User: The target is a protein activator from Pseudomonadaceae: MKMSKISVATAALALCMGASSAMAVTITPTNTKFSAKGVSVVKPGLLPAVTCNVEFIGTTNNNNTATITAVNITGGGSCALAGTAGLPWTLTATSTTTGTVSGVKFTVAGVNCSSSPVTVNGAWSNSANTLTLTPNQPVGSCTIQSLSVSPNPAFTVLP
The starting nanobody, numbered sequentially, is: QVQLQESGGGLVQAGGSLRLSCAASGSLSSFRVSGWYRQAPGKQRELLASISTDGATLYADSVKDRFTISRDNAKNTVYLQINSLKPEDTAVYYCNSIRYRGNYDFEDYWGQGTQVTVSS

The two are predicted to dock like this:
């Protein structure tokens, strides 16, 4: 039996271990409908930023994801200029403190902020029960200056 | 198929006014947001003003005191009143409208533009 074949398998295992250092996590409660409310501030191109109340409606899965099926945008005047598409979106917990939302398409003030679906990144806090998107995140010709939401029922992301 | 056609451009002296019109060939009430852009030679197209179906508006800071966007759903027309015109307002002006197809996608429609030239 040649030791070189086992050594190559050992090296491949080490590379797999290094590449997969992230732990799988679970969004709890599982299989549960939720409403995540908060505030968004989005700047469409050179127009002034628009500040709106947002509500993401969805269902947690039996893993590290949740499915967002509706987005409600309110807050008066300029918020009527915002809209979303590409639903359903996928919320993914990438660790106990990080997450993404993928499949995102939206417009603000007639600006197509996403010619194709995009993924946005954020930080999660179990203690605050809040997903906070990375500040000043560019999406096409738009900038998500800030967006934070808190789900109800509260989420806990468990290792 | 919906088409947008701008009109009302032309040559005007500085300090003057024009009313631009954007007529839709289909029902404009099915469009959630309409807007006016402009593009000067050698510059990128810039959004000036937007209006929703319920009349909410947003303006670029550079024009908010001089430009007024409005819409008339019965006439399927969006307007841009442009006042106190300056030579730097010289551009091709385009209208745009956005229609959402449920929660799946959106379509944006553009006119072919109307020239505004402001002489000093």
């Amino acid at each position: 039996m040649k030791m070189s074949k086992i050594s190559v398998a050992t090296a491949a295992l080490a590379l797999c271990m290094g590449a997969s250092s992230a732990m799988a996590v679970t969004i709890t409660p599982t299989n549960t409908k939720f409403s995540a409310k908060g505030v968004s501030v989005v700047k469409p191109g050179l127009l002034p930023a628009v500040t709106c109340n947002v509500e993401f409606i969805g269902t947690t899965n039996n893993n590290n994801t949740a499915t967002i099926t509706a987005v409600n945008i309110t807050g008066g005047g300029s918020c009527a200029l915002a809209g979303t598409a590409g639903l359903p979106w996928t919320l993914t917990a990438t660790s106990t403190t990080t997450g993404t939302v993928s499949g995102v398409k939206f417009t603000v003030a007639g600006v197509n902020c996403s010619s194709s679906p995009v993924t946005v990144n954020g930080a999660w806090s179990n203690s605050a029960n809040t997903l906070t998107l990375t500040p000043n995140q560019p999406v096409g010709s738009c900038t998500i200056q800030s967006l934070s939401v808190s789900p109800n029922p509260a989420f806990t992301v468990l290792p | 198929q919906v088409q947008l056609q701008e009109s009302g451009g032309g040559l005007v002296q500085a300090g003057g006014s024009l009313r631009l019109s954007c007529a839709a060939s289909g029902s404009l009430s099915s469009f959630r947001v309409s807007g006016w852009y402009r593009q000067a030679p050698g510059k990128q197209r810039e959004l000036l003003a937007s209006i929703s179906t319920d009349g909410a508006t947003l303006y670029a800071d550079s024009v908010k005191d001089r430009f007024t966007i409005s819409r008339d759903n019965a006439k399927n027309t969006v307007y841009l009143q442009i006042n106190s015109l300056k030579p730097e307002d010289t551009a091709v002006y385009y209208c745009n409208s956005i229609r959402y197809r449920g929660n799946y996608d959106f379509e944006d429609y553009w006119g072919q533009g109307t020239q505004v030239t402001v002489s000093s």
How does it sit?

Expert: All structures and outcomes here come from computation, not measurement. Binder V33, S50, S52 and L58 gather around the target's helical A80 and L81 and its loop residues L47, P48, A109 and G110. In CDR3, Y100 lies against target G83, T84 and T107, while N103 and Y104 pair with the backbone around target G86.

User: Are I51L, Y59M and I98R together likely to hurt the interaction?

Expert: Yes, they likely hurt it. Binder positions 51 and 59 stay peripheral. R98 adds hydrogen bonds to target G110 and N112, but binder Y100 loses much of its contact. No single edit can be blamed.

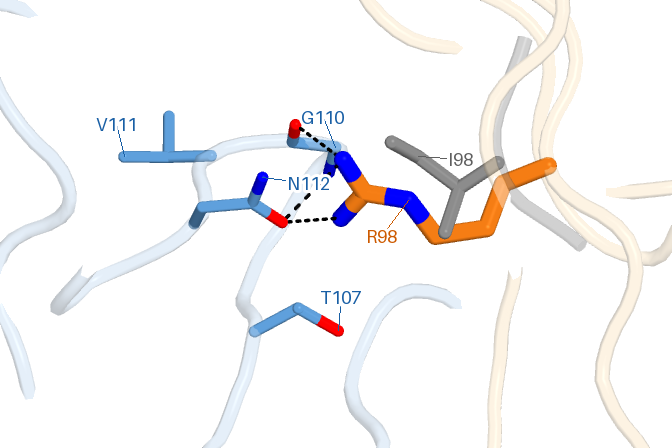
I98R near target G110 and N112, with the old side chain gray, the new one orange and target residues blue. Throughout, dashed lines are the polar contacts of just the one model drawn; the description keeps to bonds found in a majority of the models.

User: Would you expect V33I, S52P and Y100F to loosen the hold?

Expert: Yes, I expect it to loosen greatly. All three original residues touch the target, but this mutant has no reliable pose to show which change matters.

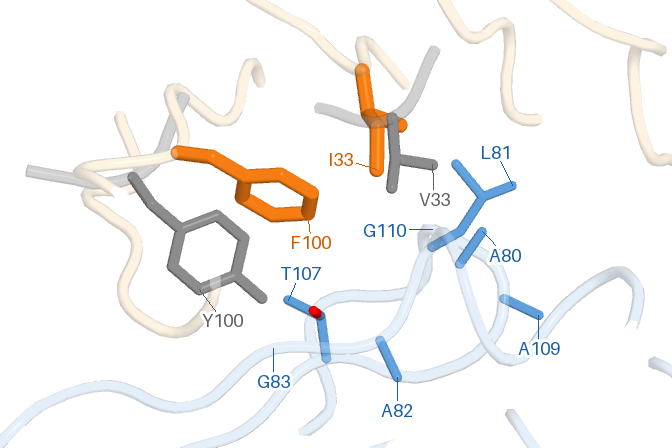
Y100F and V33I with target L81, G83 and T107.

User: How does A56E in CDR2 look for binding?

Expert: Poor; predicted binding deteriorates. Alanine only grazes the target. Glutamate rests against target A80, while binder R32 and Y37 lose hydrogen bonds. A larger, charged group may fit badly beside this uncharged helix.

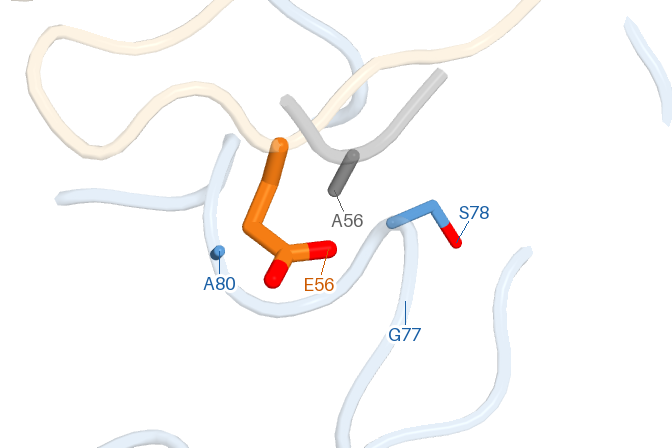
A56E beside target G77, S78 and A80.

User: Does S50V compromise binding relative to the parent sequence?

Expert: Yes, in the prediction it does. Valine still packs against target L81 and A109 but lacks the hydroxyl that bonds to the A109 backbone, which probably explains the loss.

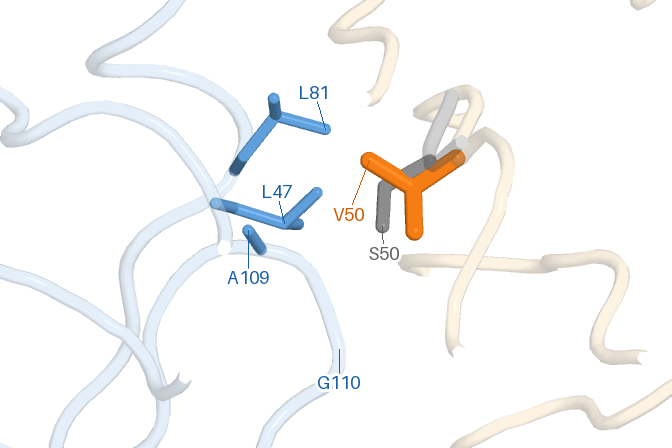
S50V with target L81 and A109.

User: Is binding gained or reduced with F106R in CDR3?

Expert: Neither; predicted binding is about unchanged. Phenylalanine covers a patch including target A85, K105 and T107. Arginine keeps only its contact with target N112 and adds a bond to the G110 backbone, so the ring seems dispensable.

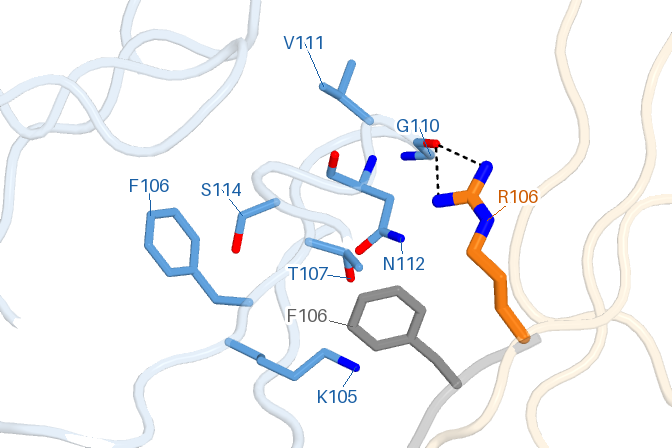
F106R near target T107, G110 and N112.

User: Is I51M alone likely to hurt the interaction?

Expert: No, it probably stays the same. Either side chain merely brushes target L81, so little is at stake.

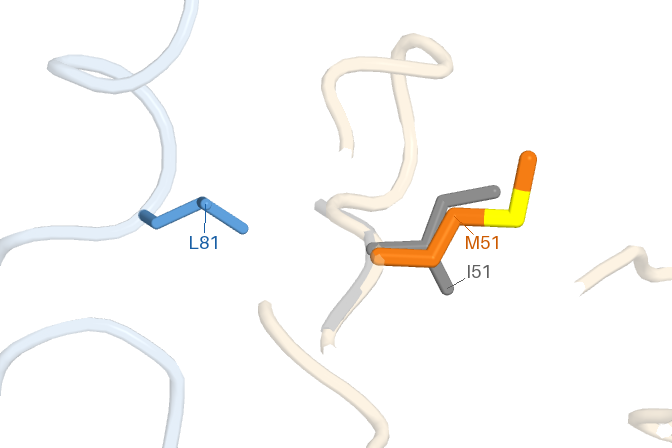
I51M near target L81.

User: Would you expect V33L in CDR1 to loosen the hold?

Expert: Yes, the modelled hold loosens. Valine fits against target L81, A109 and G110. Leucine trades A109 for T107, and binder S50 also stops packing on A109, suggesting little room for extra bulk.

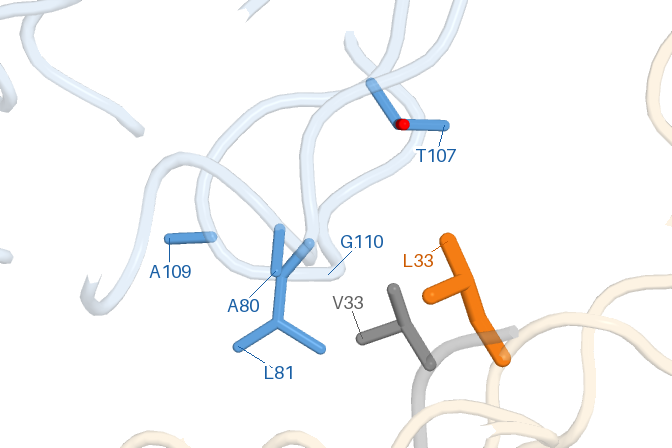
V33L among target L81, T107, A109 and G110.

User: How does S52E look?

Expert: Poor, with weaker binding predicted. Serine sits against target A80, whereas glutamate only skims L81. The pose shifts and binder S50 loses its bond to target A109. As at position 56, a long acidic side chain seems unwelcome.

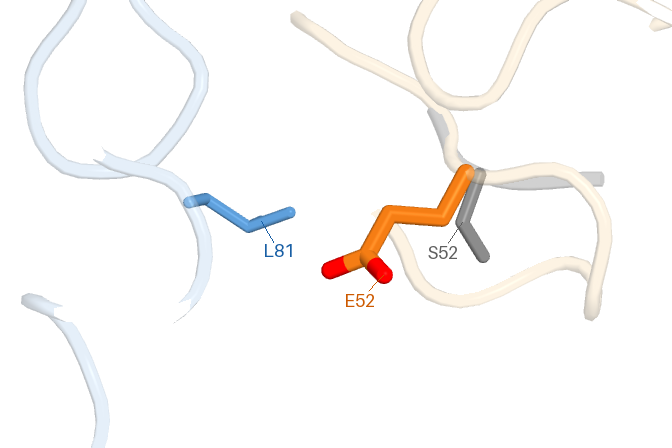
S52E near target L81, with the old binder laid onto the new pose.

User: Does N103L compromise binding?

Expert: Yes, severely, according to the prediction. Leucine keeps asparagine's backbone bonds to target G86 and L87 and its packing on L87. Binder R32 and Y37 lose hydrogen bonds elsewhere, but the contacts don't explain so large a drop.

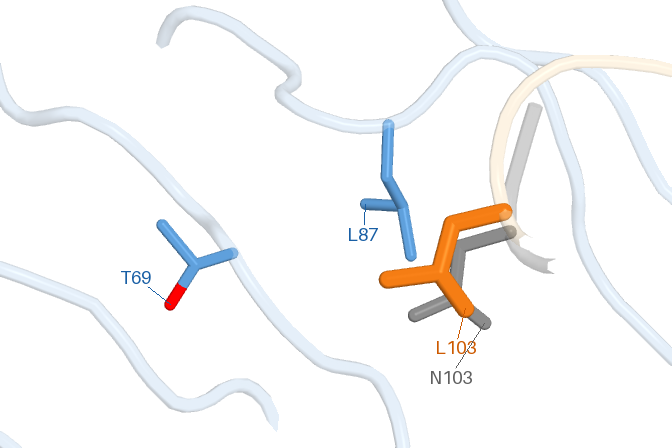
N103L near target T69 and L87.

User: Is binding gained or reduced with Y104Q?

Expert: Gained, as modelled, so Y104Q joins the parent sequence. Glutamine keeps the backbone pairing with target G86 and adds a bond to the L87 backbone, a plausible source of the gain. Binder Y37 loses its bond to target G110, which therefore seems nonessential.

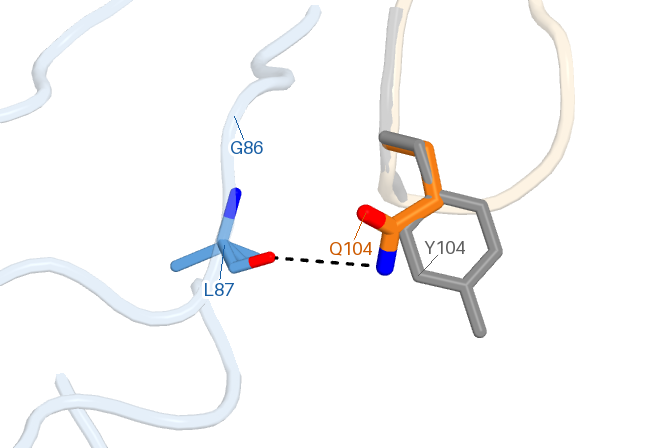
Y104Q beside target G86 and L87.

User: Is Y100F by itself likely to hurt the interaction?

Expert: Yes, it likely does. Tyrosine bonds to target T107 and the G83 backbone, and packs against both and T84. Phenylalanine keeps only the G83 packing, so the hydroxyl appears to anchor the ring in this arrangement of CDR3.

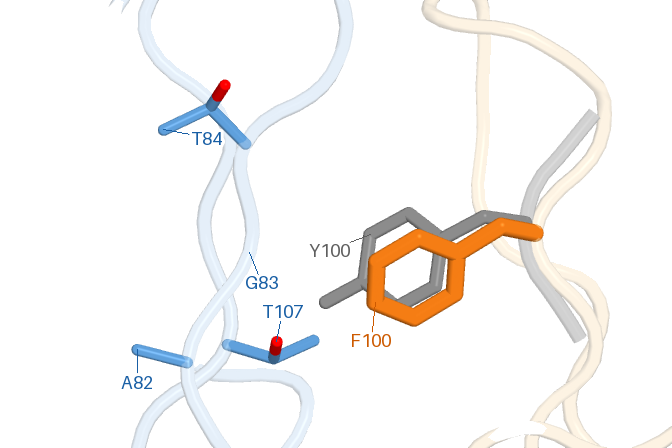
Y100F with target G83, T84 and T107.

User: Would you expect N103Q to loosen the hold?

Expert: No, the computed hold is much the same. Glutamine keeps asparagine's contacts and adds bonds to target T84 and the V71 backbone, without evident benefit. Given leucine's result, this position may prefer a polar amide.

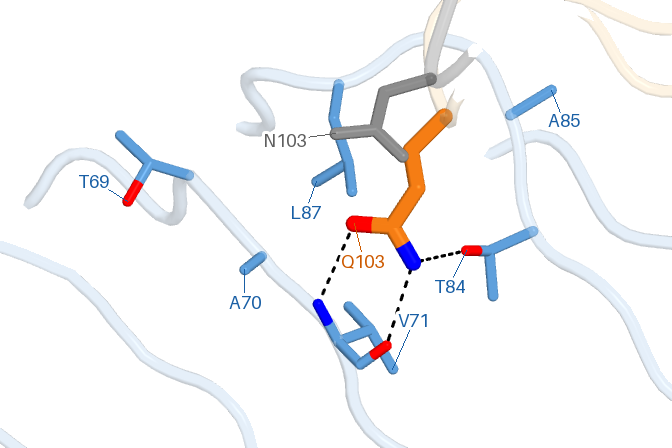
N103Q near target V71, T84 and L87.

User: How do Y100F, N103Q and D105P look together?

Expert: Promising: predicted binding improves, and all three enter the parent sequence. CDR3 meets the target differently. Binder position 105 exchanges a salt bridge to target K105 for proline packing on G83 and T107, which F100 now only grazes. Q103 bonds to the backbones of target I73 and T84, while Q104 loses its pairing with G86.

Neither Y100F nor N103Q helps alone, which points to proline or to the combination. Proline may restrain the loop, but no mutant tests it separately.

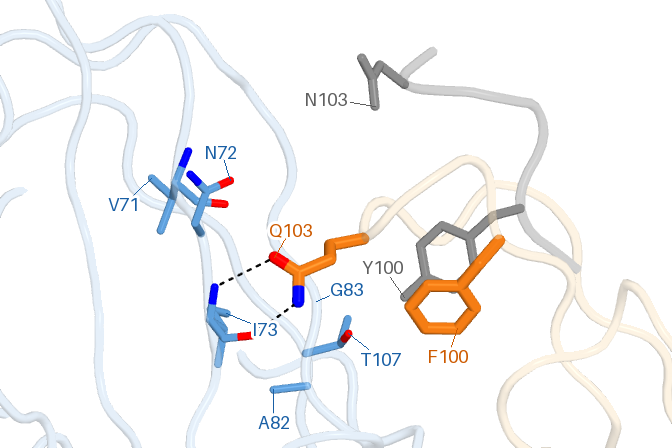
N103Q and Y100F near target I73, G83 and T107, with the old binder laid onto the new pose.

User: Do L58V, Y59E and I98L compromise binding?

Expert: Yes, the prediction is far worse, with no dependable pose. In the parent sequence, L58 covers target L47, P48 and V50, I98 meets G110, and Y59 is marginal. Shortening L58 could weaken that nonpolar packing, but the edits cannot be separated.

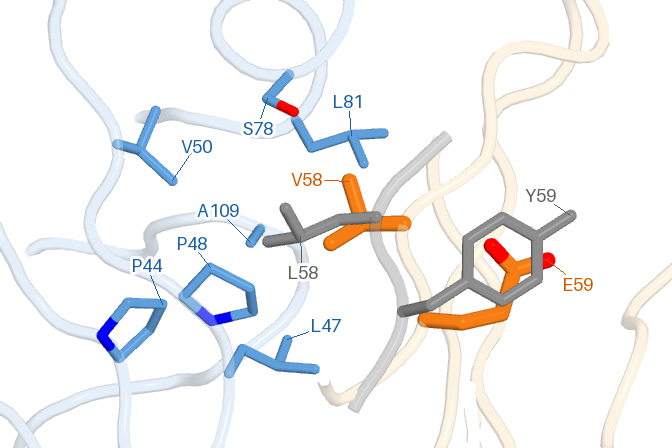
L58V and Y59E near target L47, P48 and V50.

User: Is binding gained or reduced with F106K?

Expert: Gained in the prediction, and the parent sequence takes F106K. Binder F106 no longer touches the target steadily, and neither does lysine, so contacts don't explain it. An exposed position may simply suit a charged side chain.

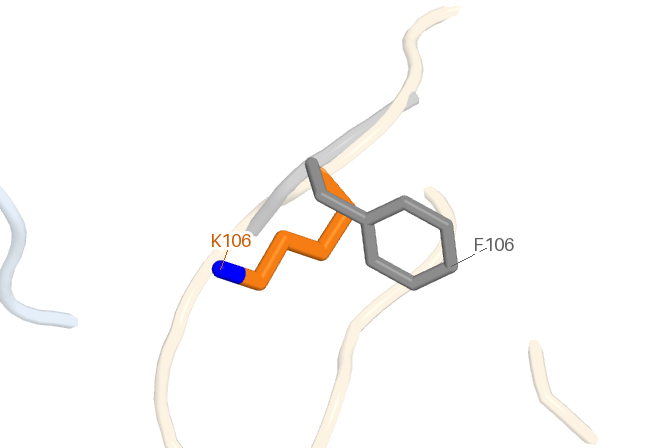
F106K, with no target residue close enough to draw.

User: Are S50I, I51R and Y59F likely to hurt the interaction?

Expert: Yes, likely a great deal, and no credible pose emerges. Binder I51 and Y59 make little contact, whereas S50I removes the hydroxyl that bonds to target A109. That echoes S50V, though the other edits could contribute.

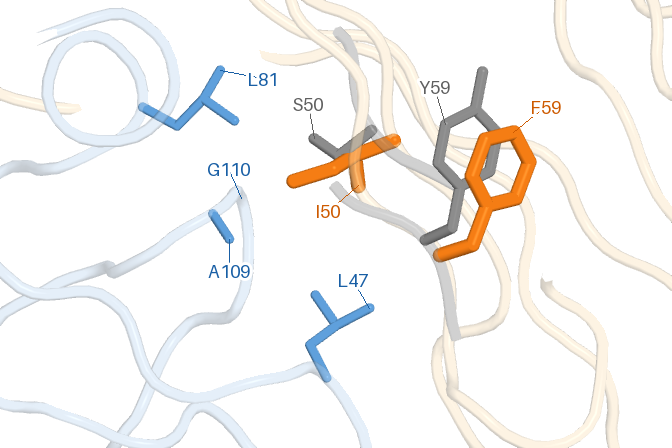
S50I and Y59F near target L47, L81 and A109.

User: Which design is best overall?

Expert: The one carrying Y100F, N103Q, Y104Q, D105P and F106K, all in CDR3. It has a confident modelled interface and is predicted to bind far better than the start.

Its sequence is: QVQLQESGGGLVQAGGSLRLSCAASGSLSSFRVSGWYRQAPGKQRELLASISTDGATLYADSVKDRFTISRDNAKNTVYLQINSLKPEDTAVYYCNSIRFRGQQPKEDYWGQGTQVTVSS

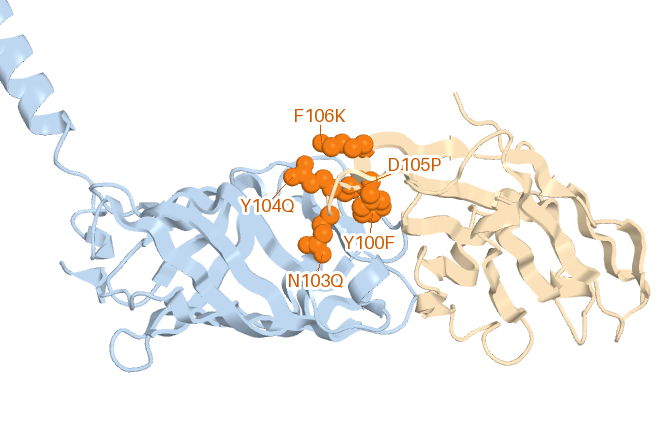
The final complex, with the target pale blue, the binder pale orange and changed side chains as orange spheres.

User: What does this target want from a binder?

Expert: The predictions favor compact residues around target A80, L81 and A109: valine at binder position 33, serine at 50 with its hydrogen bond, and small, uncharged side chains at 52 and 56. Binder L47 and L58 supply nonpolar packing around target L47, and I98 covers target G110.

In CDR3, they favor Q103 bonding to the target's backbone together with P105 lying on target G83 and T107. Glutamine at 104 and lysine at 106 each help when introduced, though neither makes steady contact in the final design.

They disfavor glutamate at binder positions 52 and 56, leucine at 33 or 103, and losing the hydroxyl at 50. Y100F is disfavored alone and succeeds only alongside N103Q and D105P, so those edits are best treated as a set.